Designing a nanobody against a DUF1844 domain-containing protein

The nanobody covers a largely helical surface of its target, a DUF1844 domain-containing protein from unclassified Candidatus Omnitrophota. Two helical stretches present hydrophobic side chains among polar and charged ones, and neighboring loops complete the site.

Target sequence: MEEKKIPDIWDVNFINFINGLGLECLMALGKLENPVTKKKESDLRQARYVIDTLDMLREKTKGNLAEDEQKILDEMLVYLKMLFVEVNQEGKDTTND

Starting nanobody: QVQLVESGGGLVQAGGSLRLSCAASGSSFSIKIMGWYRQAPGKQRELVAAIYSPRRISYADSVKGRFTISRDNAKNTVYLQMNSLKPGDTAVYYCNLKRYGIDDEEDYWGQGTQVTVSS

Predicted starting complex, target first:
């Protein structure tokens, strides 16, 4: 039997929510094209804000996440923080021209 | 390893509707974008729709207002509702998953499902 109801595009759950934040952070780091403007643009203040938001969520949810939820959030934070450092260093090296 | 399985294609008259489904399986816990591409005979594969977040969805201009992408995280499944189909929508439709993580950026594709729109 095929799926009888197509889920709403506003399906709210924790993994879906943090995945959206991760993608927003990638856009702010200039690593992902903004699907509206069709351009890659950096905004390091926005990227920091999203990373800090994810850190706050990790603290507020401590002990309350399913195993896969916790793993996804942890991996996301490691990845985004590493990428933030990389992009921040590149911007510092190139903007002084 | 991620595997993508499409379903829901078929033959439909112009003006009709189809719903495509793509189920993802495998151990992937990184940031990801899921979407649909299509390829008509003799043409390059083109983006149809990709879902980034509820407020950040990309559609090809040719399908805006007719196609709707959505997802069901509980089933790790993405859907493409295709309404007001035209003969020009005839193509093989592929599910795509782009994964972003520490190890690498990976791009996964399903086997494709044929959509044929008759006039």
């Amino acid at each position: 039997m095929e799926e009888k109801k197509i889920p709403d595009i506003w399906d709210v759950n924790f993994i879906n929510f943090i995945n959206g934040l991760g993608l927003e952070c990638l856009m702010a780091l200039g690593k992902l094209e903004n699907p509206v403007t069709k351009k890659k643009e950096s905004d390091l203040r926005q990227a920091r804000y999203v990373i800090d938001t994810l850190d706050m969520l990790r603290e507020k949810t401590k002990g309350n996440l399913a195993e896969d939820e916790q793993k996804i959030l942890d991996e996301m934070l490691v990845y985004l923080k590493m990428l933030f450092v990389e992009v921040n260093q590149e911007g510092k090296d190139t903007t002084n021209d | 390893q991620v595997q993508l399985v499409e379903s829901g294609g078929g033959l439909v008259q112009a003006g009709g509707s189809l719903r495509l489904s793509c189920a993802a399986s495998g151990s992937s816990f990184s940031i990801k974008i899921m979407g649909w591409y299509r390829q008509a005979p003799g043409k390059q594969r083109e983006l149809v729709a990709a879902i980034y977040s509820p407020r950040r969805i990309s559609y090809a201009d040719s399908v805006k207002g007719r196609f709707t992408i959505s997802r069901d995280n509980a089933k790790n499944t993405v859907y493409l509702q295709m309404n007001s189909l035209k003969p020009g929508d005839t193509a093989v439709y592929y599910c795509n998953l782009k994964r972003y993580g520490i190890d690498d950026e990976e791009d996964y594709w399903g086997q494709g499902t044929q959509v044929t729109v008759s006039s």

All structures and outcomes here are a model's predictions, untested by experiment. Residues are numbered sequentially along each chain, without an antibody numbering scheme. Each round changes the reference, the best nanobody so far, beginning with the starting sequence.

Round 1. Binder Gly101, in CDR3, only grazes target Tyr79. What does p.Gly101Gln do?

Result: By the model, binding is about as likely as before, and the reference stays. Glutamine also just grazes Tyr79, apparently adding little, while framework Arg71 loses its hydrogen bond to target Asn16.

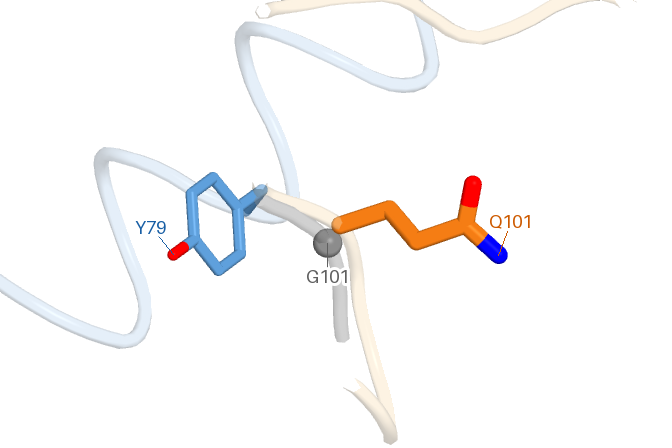
p.Gly101Gln beside target Tyr79, with the old residue gray, the new one orange and target residues blue. In every panel, a dashed line is a polar contact in that particular model; the text goes by what most predictions agree on, which may be fewer bonds.

Round 2. Binder Ser58, in CDR2, lightly touches target Pro35 and Lys38. How does p.Ser58Gly fare?

Result: The variant is predicted less likely to bind and has no reliable pose. Such light contacts hardly explain this, though glycine may loosen the backbone.

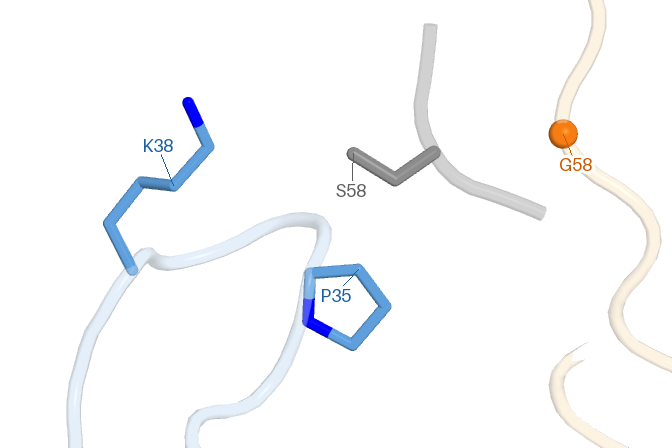
p.Ser58Gly near target Pro35 and Lys38.

Round 3. Binder Tyr52, in CDR2, rests against target Pro35, while Gly101 brushes target Tyr79. What follows from p.Tyr52Pro/p.Gly101Ser?

Result: The model finds binding less likely and cannot place the nanobody with confidence. Proline removes an aromatic ring and constrains the backbone, a plausible cost, but neither change is isolated.

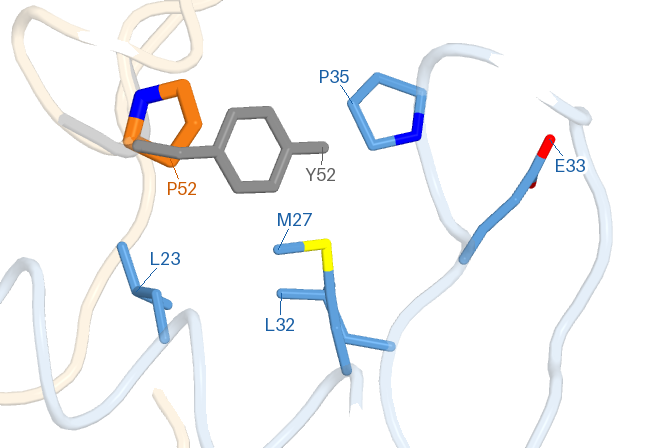
p.Tyr52Pro near target Leu23, Met27, Leu32 and Pro35.

Round 4. In CDR2, Tyr52 contacts target Pro35, and Pro54 lies against target Trp10. How does p.Tyr52Trp/p.Pro54Tyr compare with the reference?

Result: It is less likely to bind, by the model, and its placement is uncertain. Either larger ring could crowd the interface, or losing proline could reshape the loop.

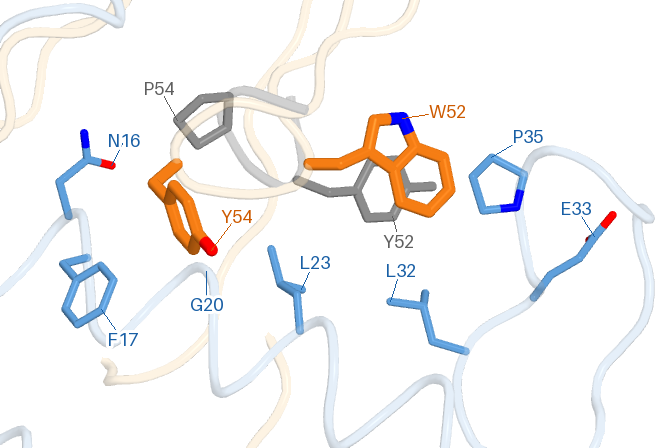
p.Tyr52Trp/p.Pro54Tyr near target Asn16, Phe17, Leu23 and Pro35.

Round 5. In CDR1, Phe29 meets target Ile72, and Ile31 nestles among target Gly22, Leu23, Leu26, Met76, Tyr79 and Leu80. What does p.Phe29Ile/p.Ile31Val do?

Result: Binding becomes far less likely in the model, with no dependable pose. Both replacements are hydrophobic but smaller, so either may leave a gap against the helices.

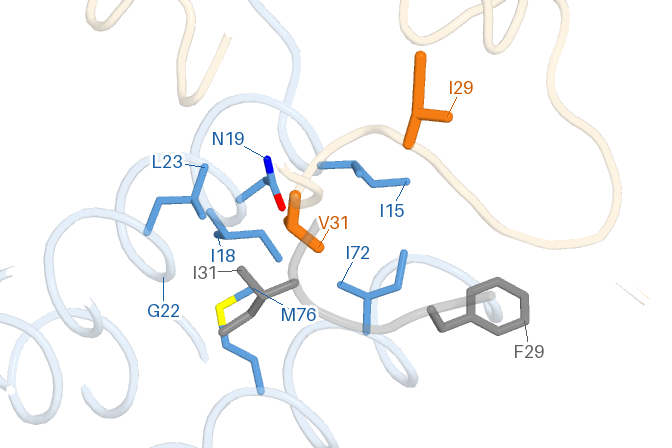
p.Phe29Ile/p.Ile31Val overlaid on the earlier pose, near target Leu23, Ile72 and Met76.

Round 6. Binder Arg56, in CDR2, lies against target Glu24 and Met27, with a salt bridge to Glu24 and a hydrogen bond to target Asn34. What happens with p.Arg56Thr?

Result: The predicted chance of binding is essentially unchanged, and the reference stays. Threonine makes no lasting target contact, suggesting that arginine's interactions are dispensable in this design.

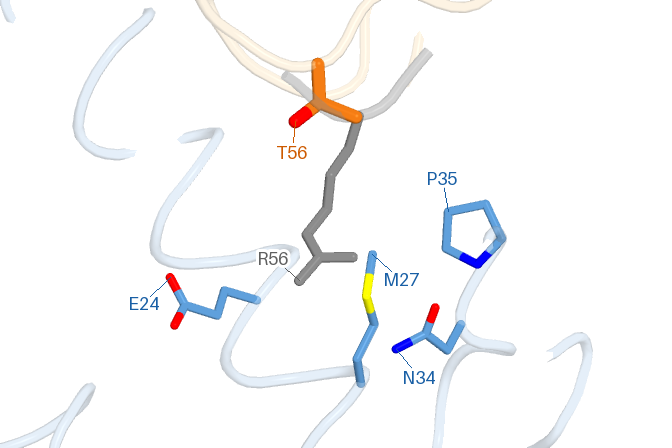
p.Arg56Thr near target Glu24, Met27, Asn34 and Pro35.

Round 7. Binder Ile31 touches both target helices, around Leu23 and Met76. What is the effect of p.Ile31Asp?

Result: The model rates the variant far less likely to bind and settles on no pose. Burying a carboxylate in this hydrophobic pocket probably costs hydration with little in return.

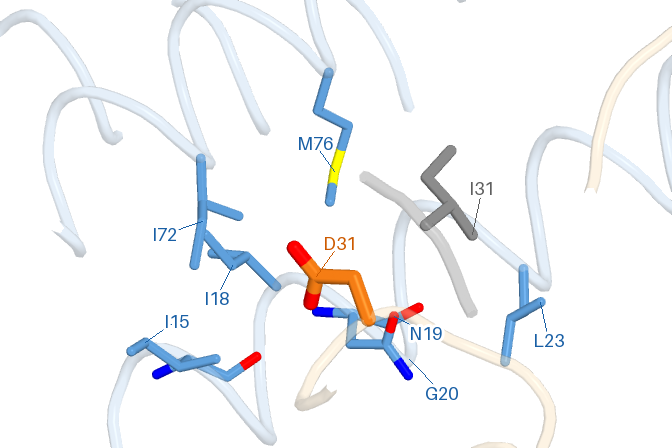
p.Ile31Asp overlaid on the earlier pose, near target Asn19, Leu23 and Met76.

Round 8. In CDR3, Gly101 skims target Tyr79, and Ile102 leans on target Val78 and Tyr79. How does p.Gly101Asp/p.Ile102Tyr fare?

Result: Binding is computed to be less likely, and no trustworthy pose emerges. The new charge, the bulkier ring or both could be responsible.

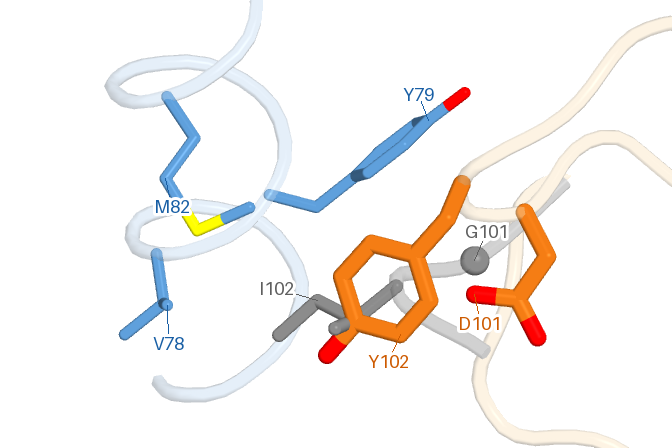
p.Gly101Asp/p.Ile102Tyr near target Val78, Tyr79 and Met82.

Round 9. The ring of binder Tyr52 sits against target Pro35. What does p.Tyr52Asn do?

Result: By the model, the nanobody is far less likely to bind, and its position is unresolved. A short polar amide probably cannot replace the broad surface that an aromatic ring offers proline.

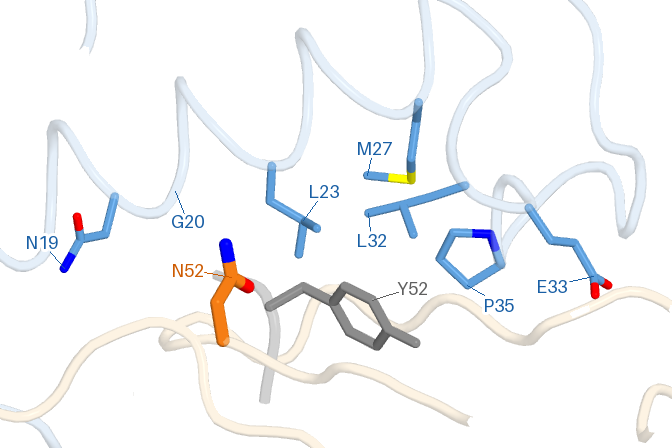
p.Tyr52Asn near target Leu23, Met27, Leu32 and Pro35.

Round 10. Binder Ile31 occupies the pocket between the target helices, and Tyr52 touches target Pro35. What comes of p.Ile31Gln/p.Tyr52Phe?

Result: The pair makes binding far less likely in the prediction, with no reliable pose. A polar glutamine in the pocket is the likelier cause, since phenylalanine keeps the ring, but the lost hydroxyl may matter too.

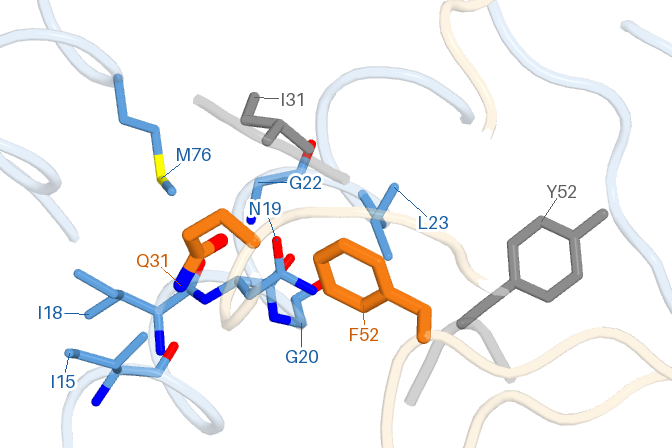
p.Ile31Gln/p.Tyr52Phe overlaid on the earlier pose, near target Gly22, Leu23 and Met76.

Round 11. Binder Arg56 pairs with target Glu24, while Ser58 brushes target Pro35 and Lys38. What about p.Arg56Glu/p.Ser58Ala?

Result: The model judges binding less likely and leaves the pose uncertain. Glutamate may repel target Glu24, although removing the serine hydroxyl could also contribute.

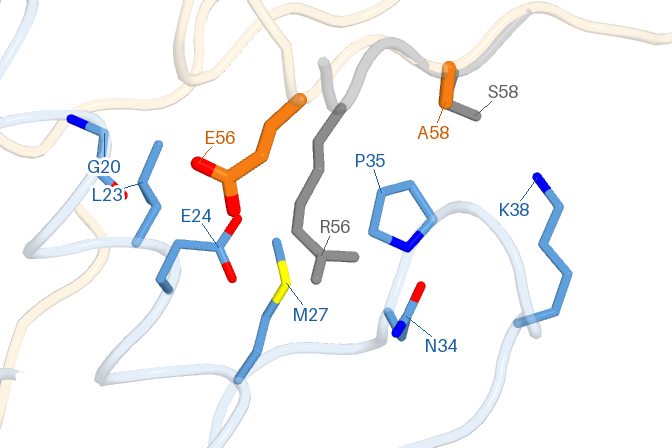
p.Arg56Glu/p.Ser58Ala overlaid on the earlier pose, near target Glu24, Pro35 and Lys38.

Round 12. Binder Ile102 contacts target Val78 and Tyr79. How does p.Ile102Leu compare?

Result: It is about equally likely to bind, by the model, and is not carried forward. Leucine keeps both contacts and reaches target Met82, so this patch seems to accept either aliphatic shape.

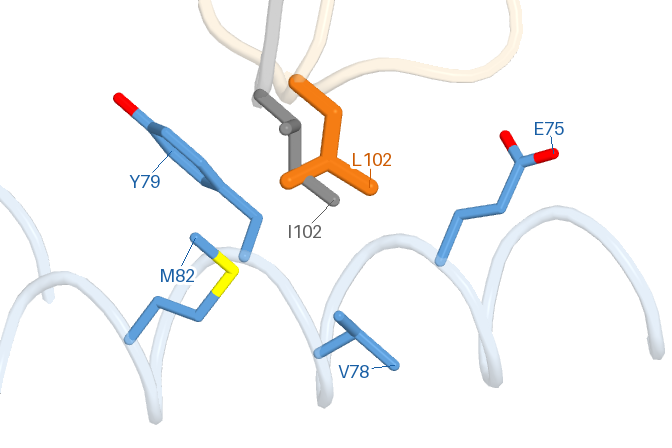
p.Ile102Leu near target Val78, Tyr79 and Met82.

Round 13. Binder Ile33, in CDR1, contacts target Leu23 and Leu32. How does p.Ile33Leu compare?

Result: It is far more likely to bind, by the model, and becomes the reference. Leucine touches only Leu23, the pose shifts, and binder Arg56 loses its hydrogen bond to target Asn34. These contacts do not explain the gain; perhaps leucine's different branching lets the nanobody seat better.

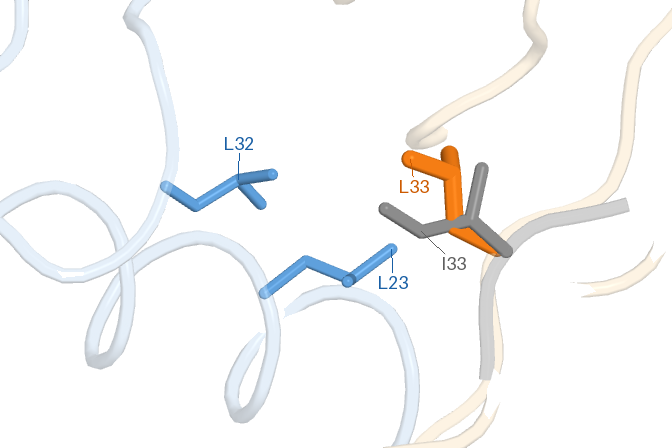
p.Ile33Leu near target Leu23 and Leu32.

Round 14. Binder Arg56 now rests on target Met27 and Pro35, keeping its salt bridge to target Glu24. What does p.Arg56Leu do?

Result: Binding is predicted to be far less likely, with no dependable pose. The salt bridge may matter in the shifted arrangement, but threonine was tolerated earlier, so any need for arginine seems to depend on context.

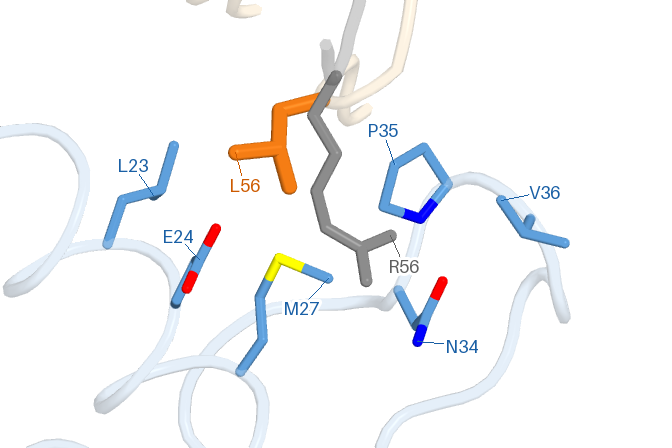
p.Arg56Leu near target Glu24, Met27 and Pro35.

Round 15. Binder Ile31 still sits in the pocket around target Leu23, Leu26 and Met76. What follows from p.Ile31Ser?

Result: The model finds the variant far less likely to bind and cannot place it reliably. Small, polar serine presumably leaves the hydrophobic pocket underfilled.

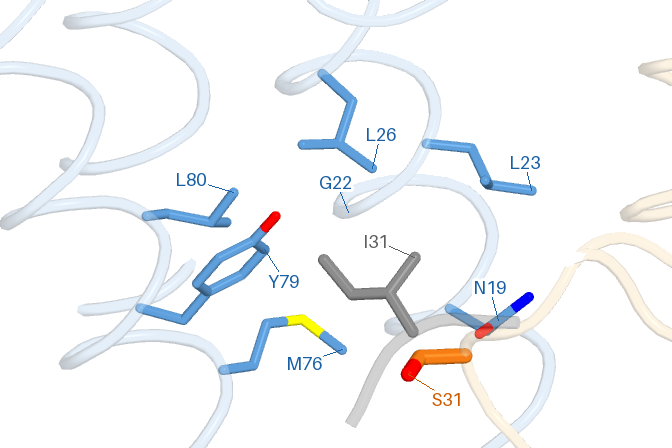
p.Ile31Ser overlaid on the earlier pose, near target Leu23, Leu26, Met76 and Leu80.

Round 16. Binder Leu33 lies against target Leu23. What happens with p.Leu33Thr?

Result: Binding becomes far less likely in the model, and the pose is uncertain. Threonine is smaller, more polar and, like isoleucine, branched near the backbone, all of which may suit this spot poorly.

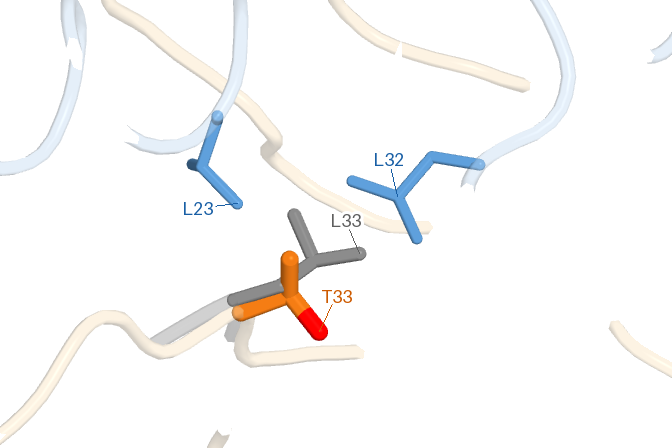
p.Leu33Thr near target Leu23 and Leu32.

Round 17. In the current reference, binder Phe29 only grazes target Ile72. What is the effect of p.Phe29Tyr?

Result: The model rates binding more likely, and the change joins Leu33 in the reference. Tyrosine lies against target Lys71, Ile72 and Glu75, while binder Glu105 gains a salt bridge to target Lys31. A hydroxyl-tipped ring probably suits this partly charged surface.

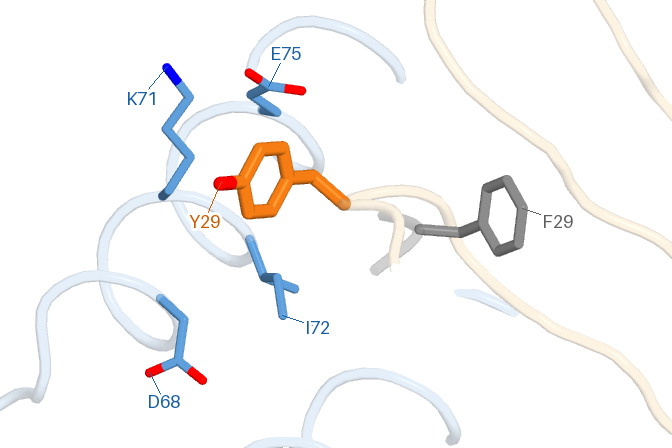
p.Phe29Tyr near target Asp68, Lys71, Ile72 and Glu75.

Round 18. Binder Arg56 contacts target Met27 and forms a salt bridge with target Glu24, while Ser58 skims target Pro35 and Lys38. How does p.Arg56Leu/p.Ser58Glu fare?

Result: The variant is predicted more likely to bind, and both changes enter the reference. Both residues rest on Pro35, Glu58 forms a salt bridge with Lys38, and binder Tyr29 reaches target Asp68. The new bridge may offset the cost of leucine seen in round 14, but Tyr29 was absent then, so glutamate's part is not isolated.

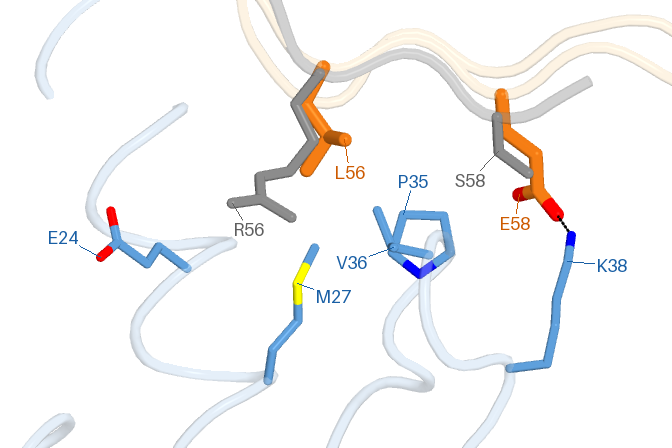
p.Arg56Leu/p.Ser58Glu near target Glu24, Pro35 and Lys38.

Round 19. Binder Tyr100, in CDR3, lies across target Leu23, Leu26 and Tyr79. What does p.Tyr100Met do?

Result: By the model, binding is far less likely. Methionine retains only Leu26, while binder Tyr29 loses contact with target Asp68, and binder Ile102 with target Val78. A flexible chain apparently cannot span both helices as the ring does.

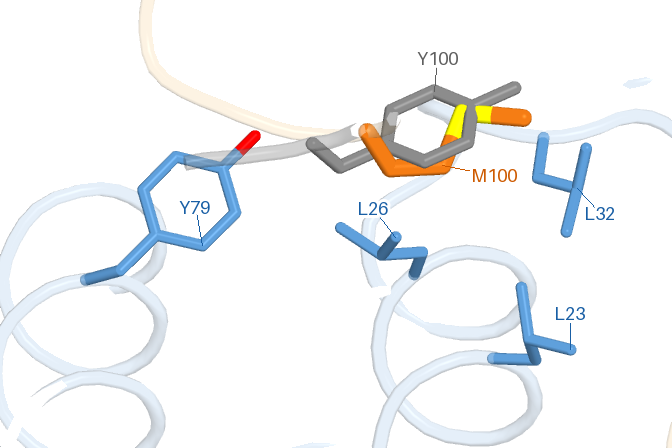
p.Tyr100Met near target Leu23, Leu26, Leu32 and Tyr79.

The best design carries p.Phe29Tyr/p.Ile33Leu/p.Arg56Leu/p.Ser58Glu. The model is confident in its interface and rates it far more likely to bind than the start.

Final nanobody: QVQLVESGGGLVQAGGSLRLSCAASGSSYSIKLMGWYRQAPGKQRELVAAIYSPRLIEYADSVKGRFTISRDNAKNTVYLQMNSLKPGDTAVYYCNLKRYGIDDEEDYWGQGTQVTVSS

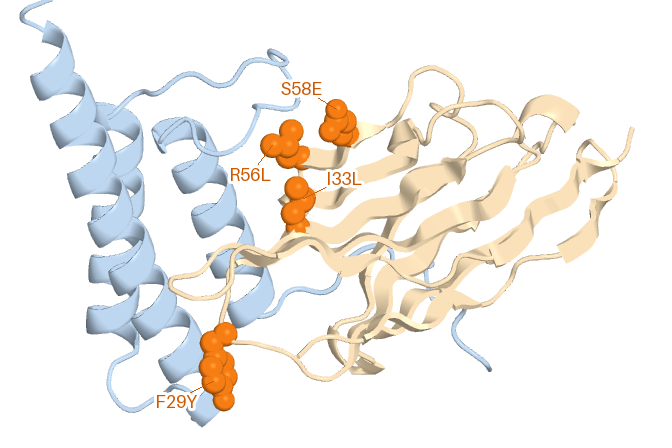
The final complex, with the target pale blue, the binder pale orange and side chains that differ from the start as orange spheres.

The predictions favor a hydrophobic center on the binder: isoleucine at 31 between the target helices, leucine at 33 against target Leu23, and aromatic rings at 52 and 100. In the final design, Tyr52 covers target Leu23, Met27, Leu32 and Pro35, while Tyr100 spans both helices. Position 102 accepts isoleucine or leucine.

Around that center, they favor binder Tyr29 beside target Lys71 and Glu75, and binder Leu56 together with Glu58 at the target's Pro35 and Lys38 loop. They disfavor polar or charged residues at 31, small polar residues at 33 or 52, glycine at 58, methionine at 100, and leucine at 56 without the accompanying changes at 29 and 58.